Interviewer: An isoleucine sits among charged residues on a helical face of our target, a co-chaperone DjlA N-terminal domain-containing protein from a Gammaproteobacteria bacterium.

The target sequence is: MTRTGSGRPEMLGRLLDKLKAPETAEESPDHLLALAAAALLLEVAWADHDIADDELTLIETQLREQFGLTDSEVQALVAASREAHQDSVGVYGYTRTINEAFDEARKFELVTALWRLALADDGLHRYEEHTIRKIAELLYLSHSRFIEAKLRAKRDV

The 67-residue starting minibinder is: SEAELLARFFGFPMRFLSMSQEERDEVLERLLLLRDEYRRSGDEESAREVRELLAAVDPAYEEARRQ

This is the structural model for those sequences.
């Protein structure tokens, strides 16, 4: 069986392309935002610390439940993020692409989605608050907007 | 008055920077909630004063809002 693509590297590449040209993506805008937020979370979490096994389980659970990602999408994102971290390839690749392709309003929506994800579970909130703060800093979202995103997510929960 | 409160905070940016991260987050949260309340009540002068304080402690705030 000579199937093309393992799925993991191709998914990351195609996701970056979709973020650069979102109007051409087949996914809904909300689903594409969810994929972008998940990819960025994993990228920055790995760069910040070794992700503990129980932390990863919480992330995977909330990506399925809050972001509506399929098991296949979650597994591909996690595997690709671990591989990219080990190889130092793609470090901040999603960060760079999002900085170039998203305006401030879209970055705010992304960070709001991450807050919604983290606030759904107290354990995940403890693990990822610093990661979400780092993401906001890397995207040049102001401190006030970072807190505003948290307030927005609290009202939505 | 809100003007007197804001004038008292002219030195506030340095105090703000000396706070812990958690304290800074809570101050920003309270200011954002206050701004939103003034806007809902139609008190645009007080809302403007709070926005000026936000900009003083977070200079990128006004830049981001205008873009």
């Amino acid at each position: 069986m000579t199937r093309t693509g393992s799925g993991r590297p191709e998914m990351l590449g195609r996701l970056l392309d979709k973020l650069k040209a979102p109007e051409t993506a087949e996914e809904s805008p909300d689903h594409l935002l969810a994929l972008a937020a998940a990819a960025l979370l994993l990228e920055v979490a790995w760069a910040d610390h070794d992700i503990a096994d129980d932390e990863l389980t919480l992330i995977e659970t909330q990506l399925r439940e809050q972001f509506g990602l399929t098991d296949s999408e979650v597994q591909a994102l996690v595997a690709a993020s671990r591989e990219a971290h080990q190889d130092s390839v793609g470090v901040y690749g999603y960060t760079r692409t999002i900085n170039e392709a998203f305006d401030e309003a879209r970055k705010f929506e992304l960070v709001t989605a991450l807050w919604r994800l983290a606030l759904a579970d107290d354990g995940l909130h403890r693990y990822e608050e610093h990661t979400i703060r780092k993401i906001a800093e890397l995207l040049y979202l102001s401190h006030s907007r970072f807190i505003e995103a948290k307030l927005r997510a609290k009202r939505d929960v | 008055s809100e003007a007197e409160l804001l004038a008292r905070f002219f030195g506030f940016p340095m105090r703000f920077l000396s706070m812990s991260q958690e304290e800074r987050d809570e101050v920003l949260e309270r200011l954002l909630l206050l701004r939103d309340e003034y806007r809902r009540s139609g008190d645009e002068e007080s809302a403007r004063e709070v926005r000026e304080l936000l900009a003083a402690v977070d200079p990128a705030y006004e830049e981001a809002r205008r873009q």

How do they meet?

Designer: These structures are models, so every effect on binding is a prediction too. That isoleucine, the target's Ile147, touches Asp25, Leu28, Glu29 and Leu32 on the binder's third helix. The binder's fourth helix meets the target around Ser144. Each step edits the baseline, the best binder so far.

Interviewer: What does p.Leu32Thr do?

Designer: It is predicted to destabilize the complex greatly. The binder's Leu32 nestles against the target's Ile147, Glu148 and Leu151, and threonine yields no reliable binding pose. A shorter, more polar side chain probably covers this hydrophobic patch poorly.

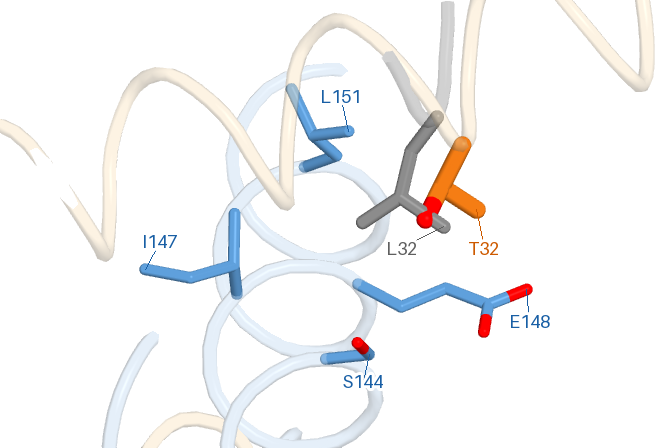
The p.Leu32Thr edit near the target's Ile147, Glu148 and Leu151, with the old side chain gray, the new orange and target residues blue. Only one of the repeated predictions is pictured each time, with dashes for its possible hydrogen bonds; only those that persist from model to model count as bonds in the text.

Interviewer: And p.Phe12Lys?

Designer: This is predicted to stabilize the complex and becomes the baseline. Neither side chain at this binder loop position consistently touches the target, so contacts don't explain the gain.

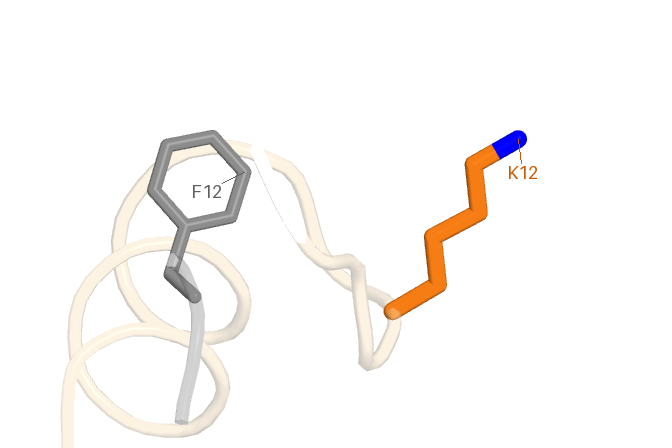
The p.Phe12Lys edit, with no target residue close enough to draw.

Interviewer: How about p.Asp25Gln?

Designer: Strong destabilization is predicted. The binder's Asp25 forms a salt bridge with the target's Arg133, hydrogen-bonds to His143 and rests on Ile147, despite the like-charged Glu129 nearby. With glutamine, longer and neutral, the model cannot place the binder confidently. Both charge and length may matter.

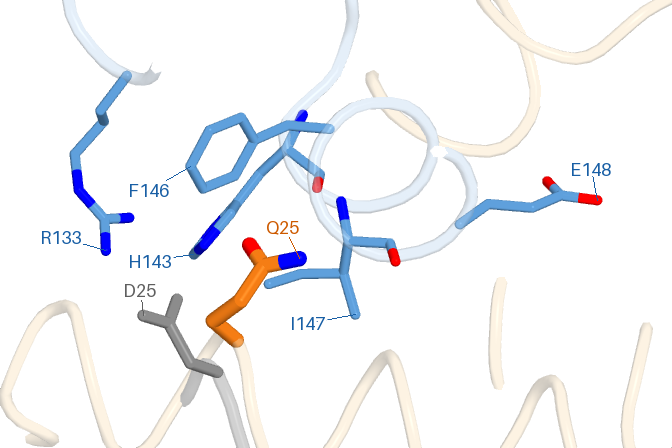
The p.Asp25Gln edit beside the target's Arg133, His143 and Ile147.

Interviewer: What about p.Leu28Ala/p.Leu54Ile/p.Val57Gln?

Designer: Together they are predicted to destabilize the complex severely, leaving no trustworthy pose. In the baseline, Leu28 lies against the target's His143 and Ile147, while on the binder's fourth helix Leu54 grazes the target's Ser144 and Val57 has no steady partner. This step cannot apportion the blame.

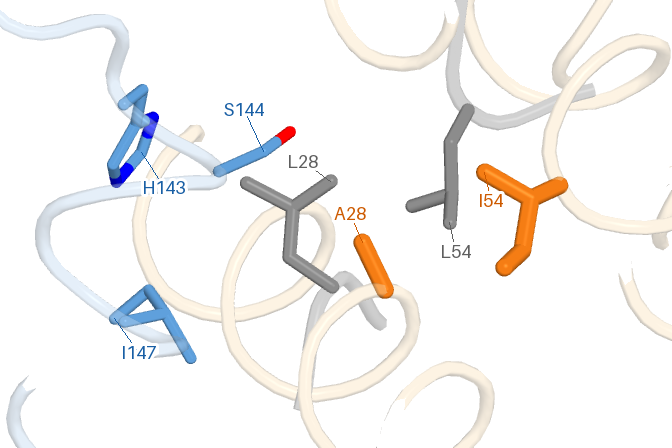
The p.Leu28Ala and p.Leu54Ile edits near the target's His143, Ser144 and Ile147.

Interviewer: And p.Leu32Val?

Designer: A large destabilization is predicted, without a dependable pose. Valine is hydrophobic, so polarity alone is unlikely to explain threonine's result. Both are short and branch near the backbone, which probably limits their reach toward the target's Ile147 and Leu151 and suits a helix less.

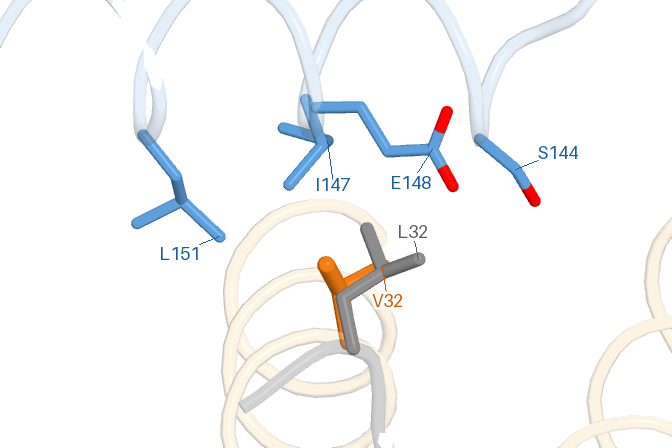
The p.Leu32Val edit facing the target's Ile147, Glu148 and Leu151.

Interviewer: What does p.Leu54Ile do alone?

Designer: It is predicted to destabilize the complex, though less than the triple edit. Isoleucine still brushes the target's Ser144, but the binder's Asp58 loses its hydrogen bond to the backbone of the target's His143. The altered branching may nudge the fourth helix.

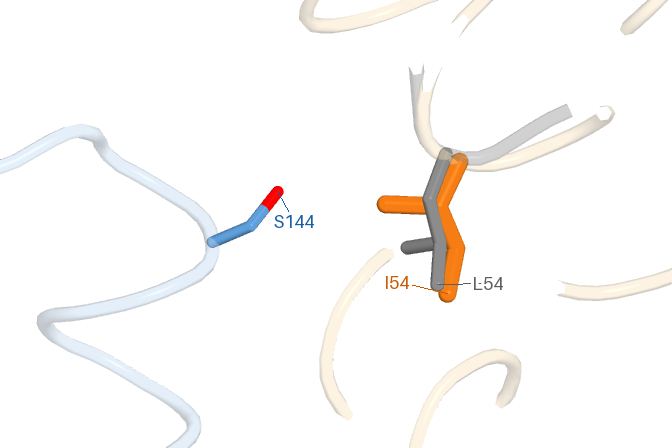
The p.Leu54Ile edit beside the target's Ser144.

Interviewer: Then p.Arg24Gln/p.Leu28Ala/p.Ser46Arg?

Designer: The combination is predicted to stabilize the complex, and all three edits enter the baseline. The binder's Ala28 keeps contact with the target's Ile147 but gives up His143. Binder position 24 skims that histidine before and after, and position 46 has no lasting contact. The binder's Gln21 and Ala60 also lose contacts, so the gain is unexplained, but alanine at 28 is tolerated in this company.

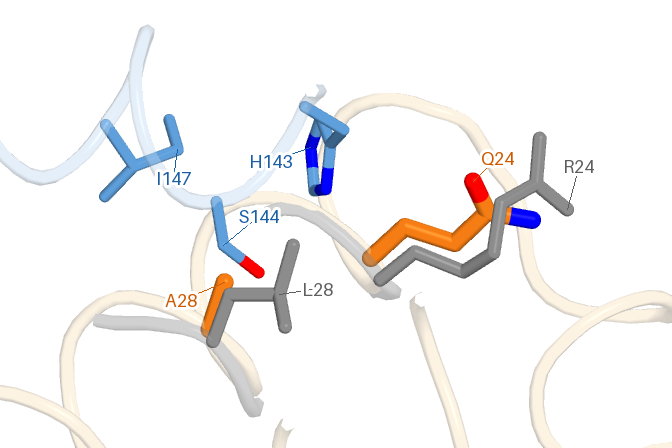
The p.Leu28Ala and p.Arg24Gln edits near the target's His143, Ser144 and Ile147.

Interviewer: How does p.Gln24Lys/p.Asp36Gly/p.Arg65His fare?

Designer: It is predicted to destabilize the complex sharply. The binder's Lys24 now leans on the target's His143, and binder His65 removes a like-charge clash with the target's Arg145. However, salt bridges vanish from the binder's Asp36, Glu29 and Arg35 to the target's Arg155, Lys154 and Glu148, respectively. Those losses may outweigh the gains, and glycine could loosen the third helix.

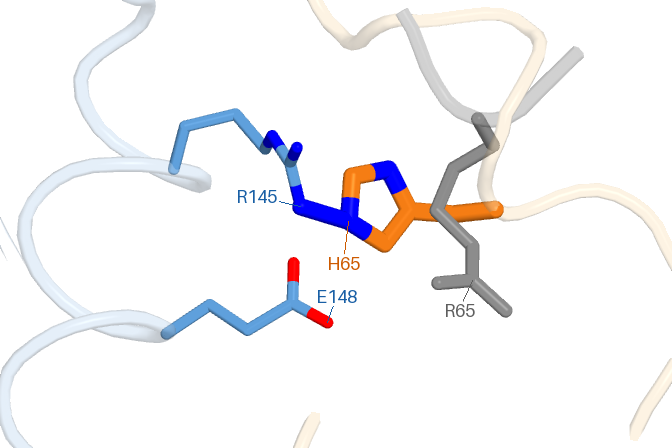
The p.Arg65His edit near the target's Arg145 and Glu148.

Interviewer: And p.Glu29Asp/p.Arg35His/p.Ala64Thr?

Designer: The prediction is heavy destabilization, with the binder's placement uncertain. In the baseline, Glu29 touches the target's Leu151 and pairs with Lys154, Arg35 pairs with its Glu148, and Ala64 meets its Glu104. Shorter aspartate and mostly neutral histidine could undermine both salt bridges, though no edit is isolated.

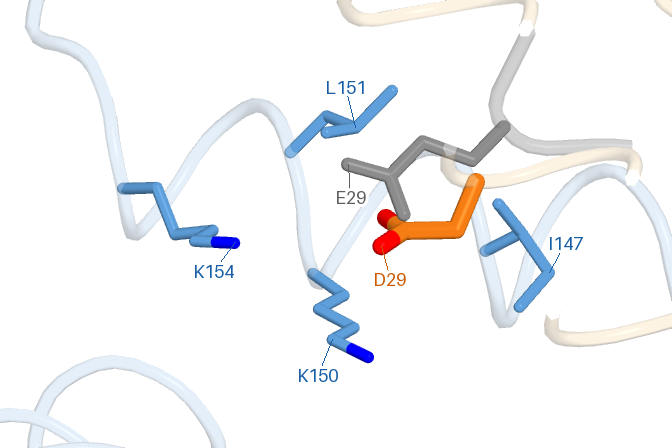
The p.Glu29Asp edit near the target's Leu151 and Lys154.

Interviewer: What about p.Leu32Val on this baseline?

Designer: Again it is predicted to destabilize the complex greatly. This time there is a pose to inspect: valine keeps the target's Glu148 and Leu151 but loses Ile147, supporting the idea that leucine's reach matters.

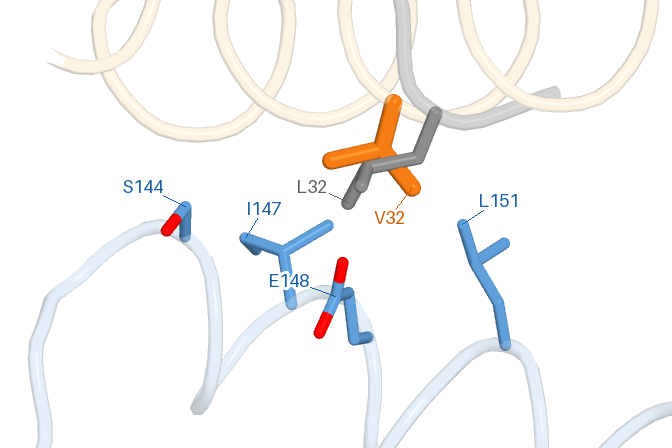
The p.Leu32Val edit with the target's Ser144, Ile147, Glu148 and Leu151.

Interviewer: And p.Ala28Leu/p.Arg35Asn/p.Asp58Val?

Designer: These are predicted to destabilize the complex severely, and no credible pose emerges. Leucine restores bulk beside the target's Ile147, but asparagine cannot form a salt bridge with its Glu148. Valine lacks the carboxylate that lets the binder's Asp58 hydrogen-bond to the target's Ser144 and the backbone there and at His143. Either polar loss could contribute.

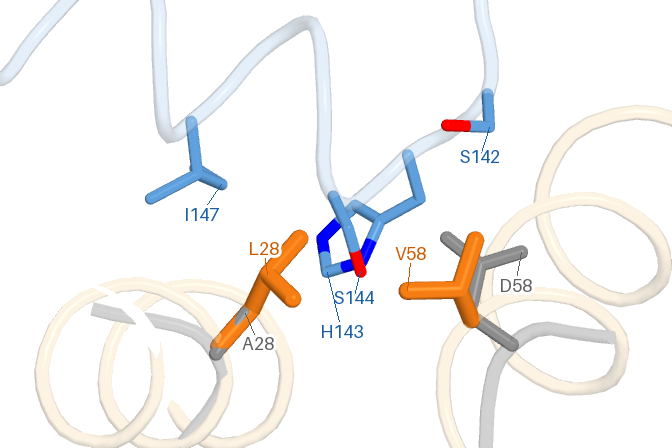
The p.Asp58Val and p.Ala28Leu edits near the target's His143, Ser144 and Ile147.

Interviewer: What does p.Asp25Glu do?

Designer: Major destabilization is predicted, with no convincing pose. Glutamate keeps the charge, so aspartate's shorter length seems important for fitting among the target's Arg133, His143 and Ile147.

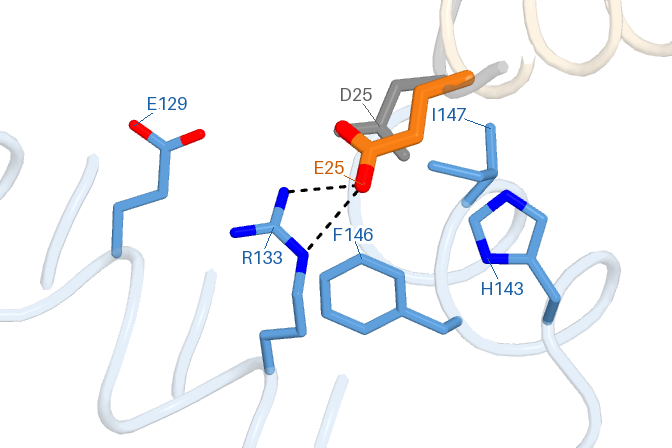
The p.Asp25Glu edit near the target's Glu129, Arg133, His143 and Ile147.

Interviewer: And p.Tyr61His?

Designer: It is predicted to destabilize the complex greatly. The binder's Tyr61, on the fourth helix, covers the target's Ser144 and Arg145, whereas histidine leaves the docking unresolved. Its smaller, more polar ring may offer too little packing surface.

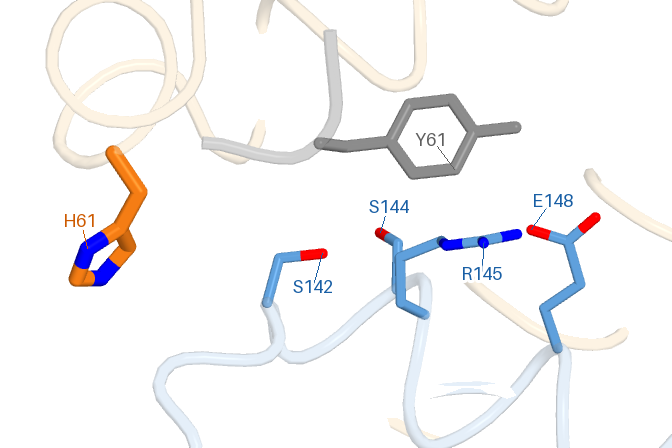
The p.Tyr61His edit beside the target's Ser144 and Arg145.

Interviewer: How about p.Pro59Ile?

Designer: This edit is predicted to stabilize the complex and joins the baseline. Neither residue steadily contacts the target. The binder's Gln24 gains a backbone hydrogen bond with the target's His143, while binder Asp25 loses its bond to that histidine and binder Glu29 its bridge to the target's Lys154. Replacing proline may let the fourth helix settle differently, but the contacts give no clear reason.

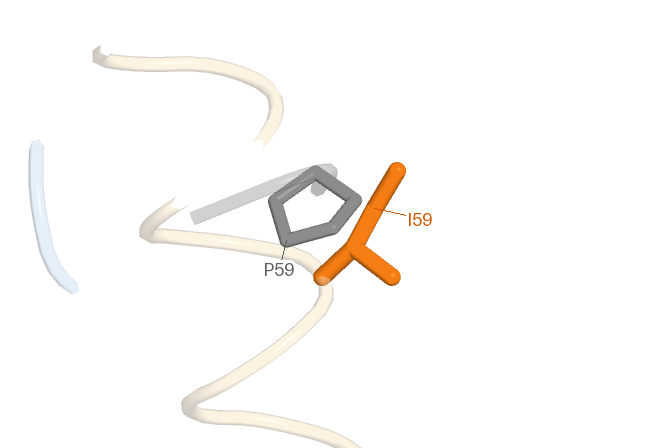
The p.Pro59Ile edit, with no target residue near enough to show.

Interviewer: What about p.Asp25Ser/p.Ala28Phe/p.Leu32Arg?

Designer: They are predicted to destabilize the complex drastically, with no reliable arrangement. All three binder positions touch the target's Ile147. Serine removes the charge facing its Arg133, phenylalanine may crowd the surface, and arginine brings charge to the hydrophobic patch. Their separate effects are unknown.

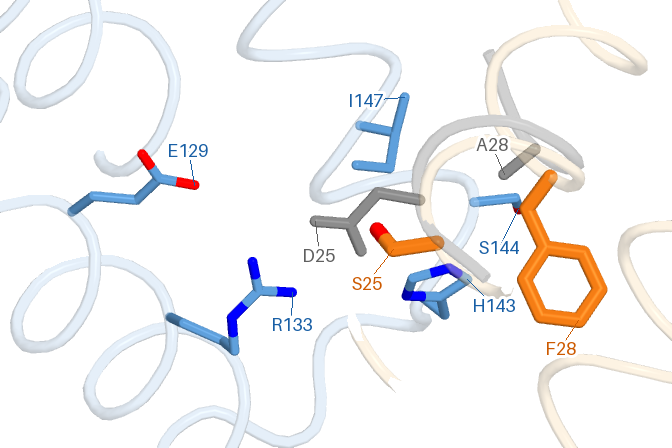
The p.Asp25Ser and p.Ala28Phe edits near the target's Arg133, His143 and Ile147.

Interviewer: And p.Asp25Glu on the current baseline?

Designer: It is predicted to destabilize the complex, less severely than before. Glutamate pairs with the target's Lys150 and Lys154 instead of Arg133, suggesting a shifted binder. The binder's Tyr61 gains a hydrogen bond to the target's Glu137, but its Gln21, Gln24 and Leu32 lose contacts with the target's Arg133, His143 and Leu151, respectively. The new salt bridges apparently don't compensate.

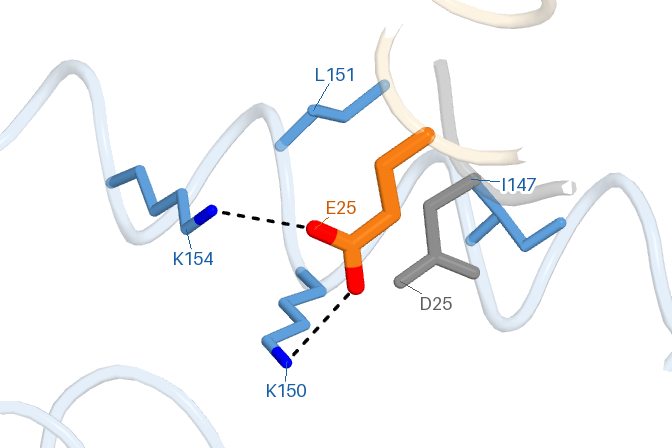
The p.Asp25Glu edit near the target's Lys150 and Lys154.

Interviewer: What does p.Lys12Phe/p.Phe16Tyr/p.Val57Ala do?

Designer: It is predicted to leave stability about the same, so the baseline stays. The target's His143 gains hydrogen bonds from the binder's Tyr16, on the second helix, and Asp25, but loses the bond with binder Gln24 and a faint touch from Val57. Binder position 12 still has no steady contact. These changes may cancel out.

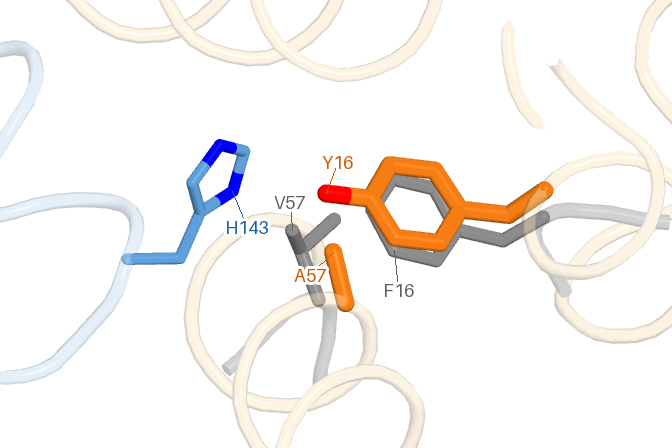
The p.Phe16Tyr and p.Val57Ala edits near the target's His143.

Interviewer: Which design comes out best?

Designer: The one carrying p.Phe12Lys/p.Arg24Gln/p.Leu28Ala/p.Ser46Arg/p.Pro59Ile. It is predicted to form a far more stable complex than the starting binder, with a confidently modelled interface.

Its sequence is: SEAELLARFFGKPMRFLSMSQEEQDEVAERLLLLRDEYRRSGDEERAREVRELLAAVDIAYEEARRQ

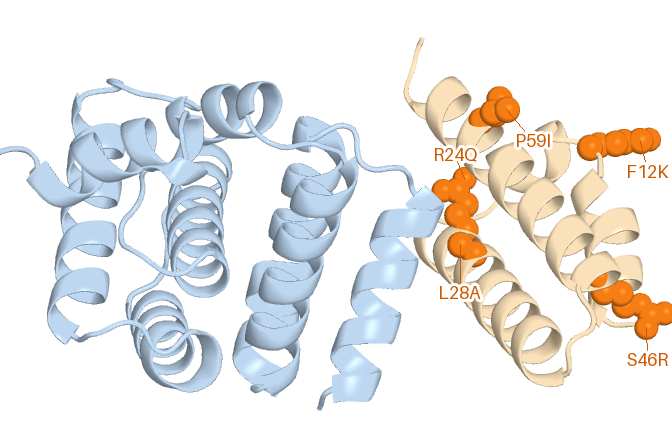
The whole final complex, target pale blue and binder pale orange, with side chains that differ from the start as orange spheres.

Interviewer: So what does this target want from a binder?

Designer: The predictions favor leucine at binder position 32, spanning the target's Ile147, Glu148 and Leu151, and a short acid, Asp25, facing its Arg133. Alanine can suffice at 28, while the binder's Glu29 and Leu33 rest on the target's Leu151. On the binder's fourth helix they favor Leu54 beside the target's Ser144 and a large aromatic, Tyr61, which ends up against its His143.

Keeping the binder's Arg35 for the target's Glu148, and Asp58 for hydrogen bonds to its Ser142 and Ser144, also looks wise, though both are edited only in combinations. The predicted gains come from edits that add little or no direct contact, so positions outside the interface deserve attention. The substitutions to avoid are threonine or valine at 32, glutamine or glutamate at 25, isoleucine at 54 and histidine at 61.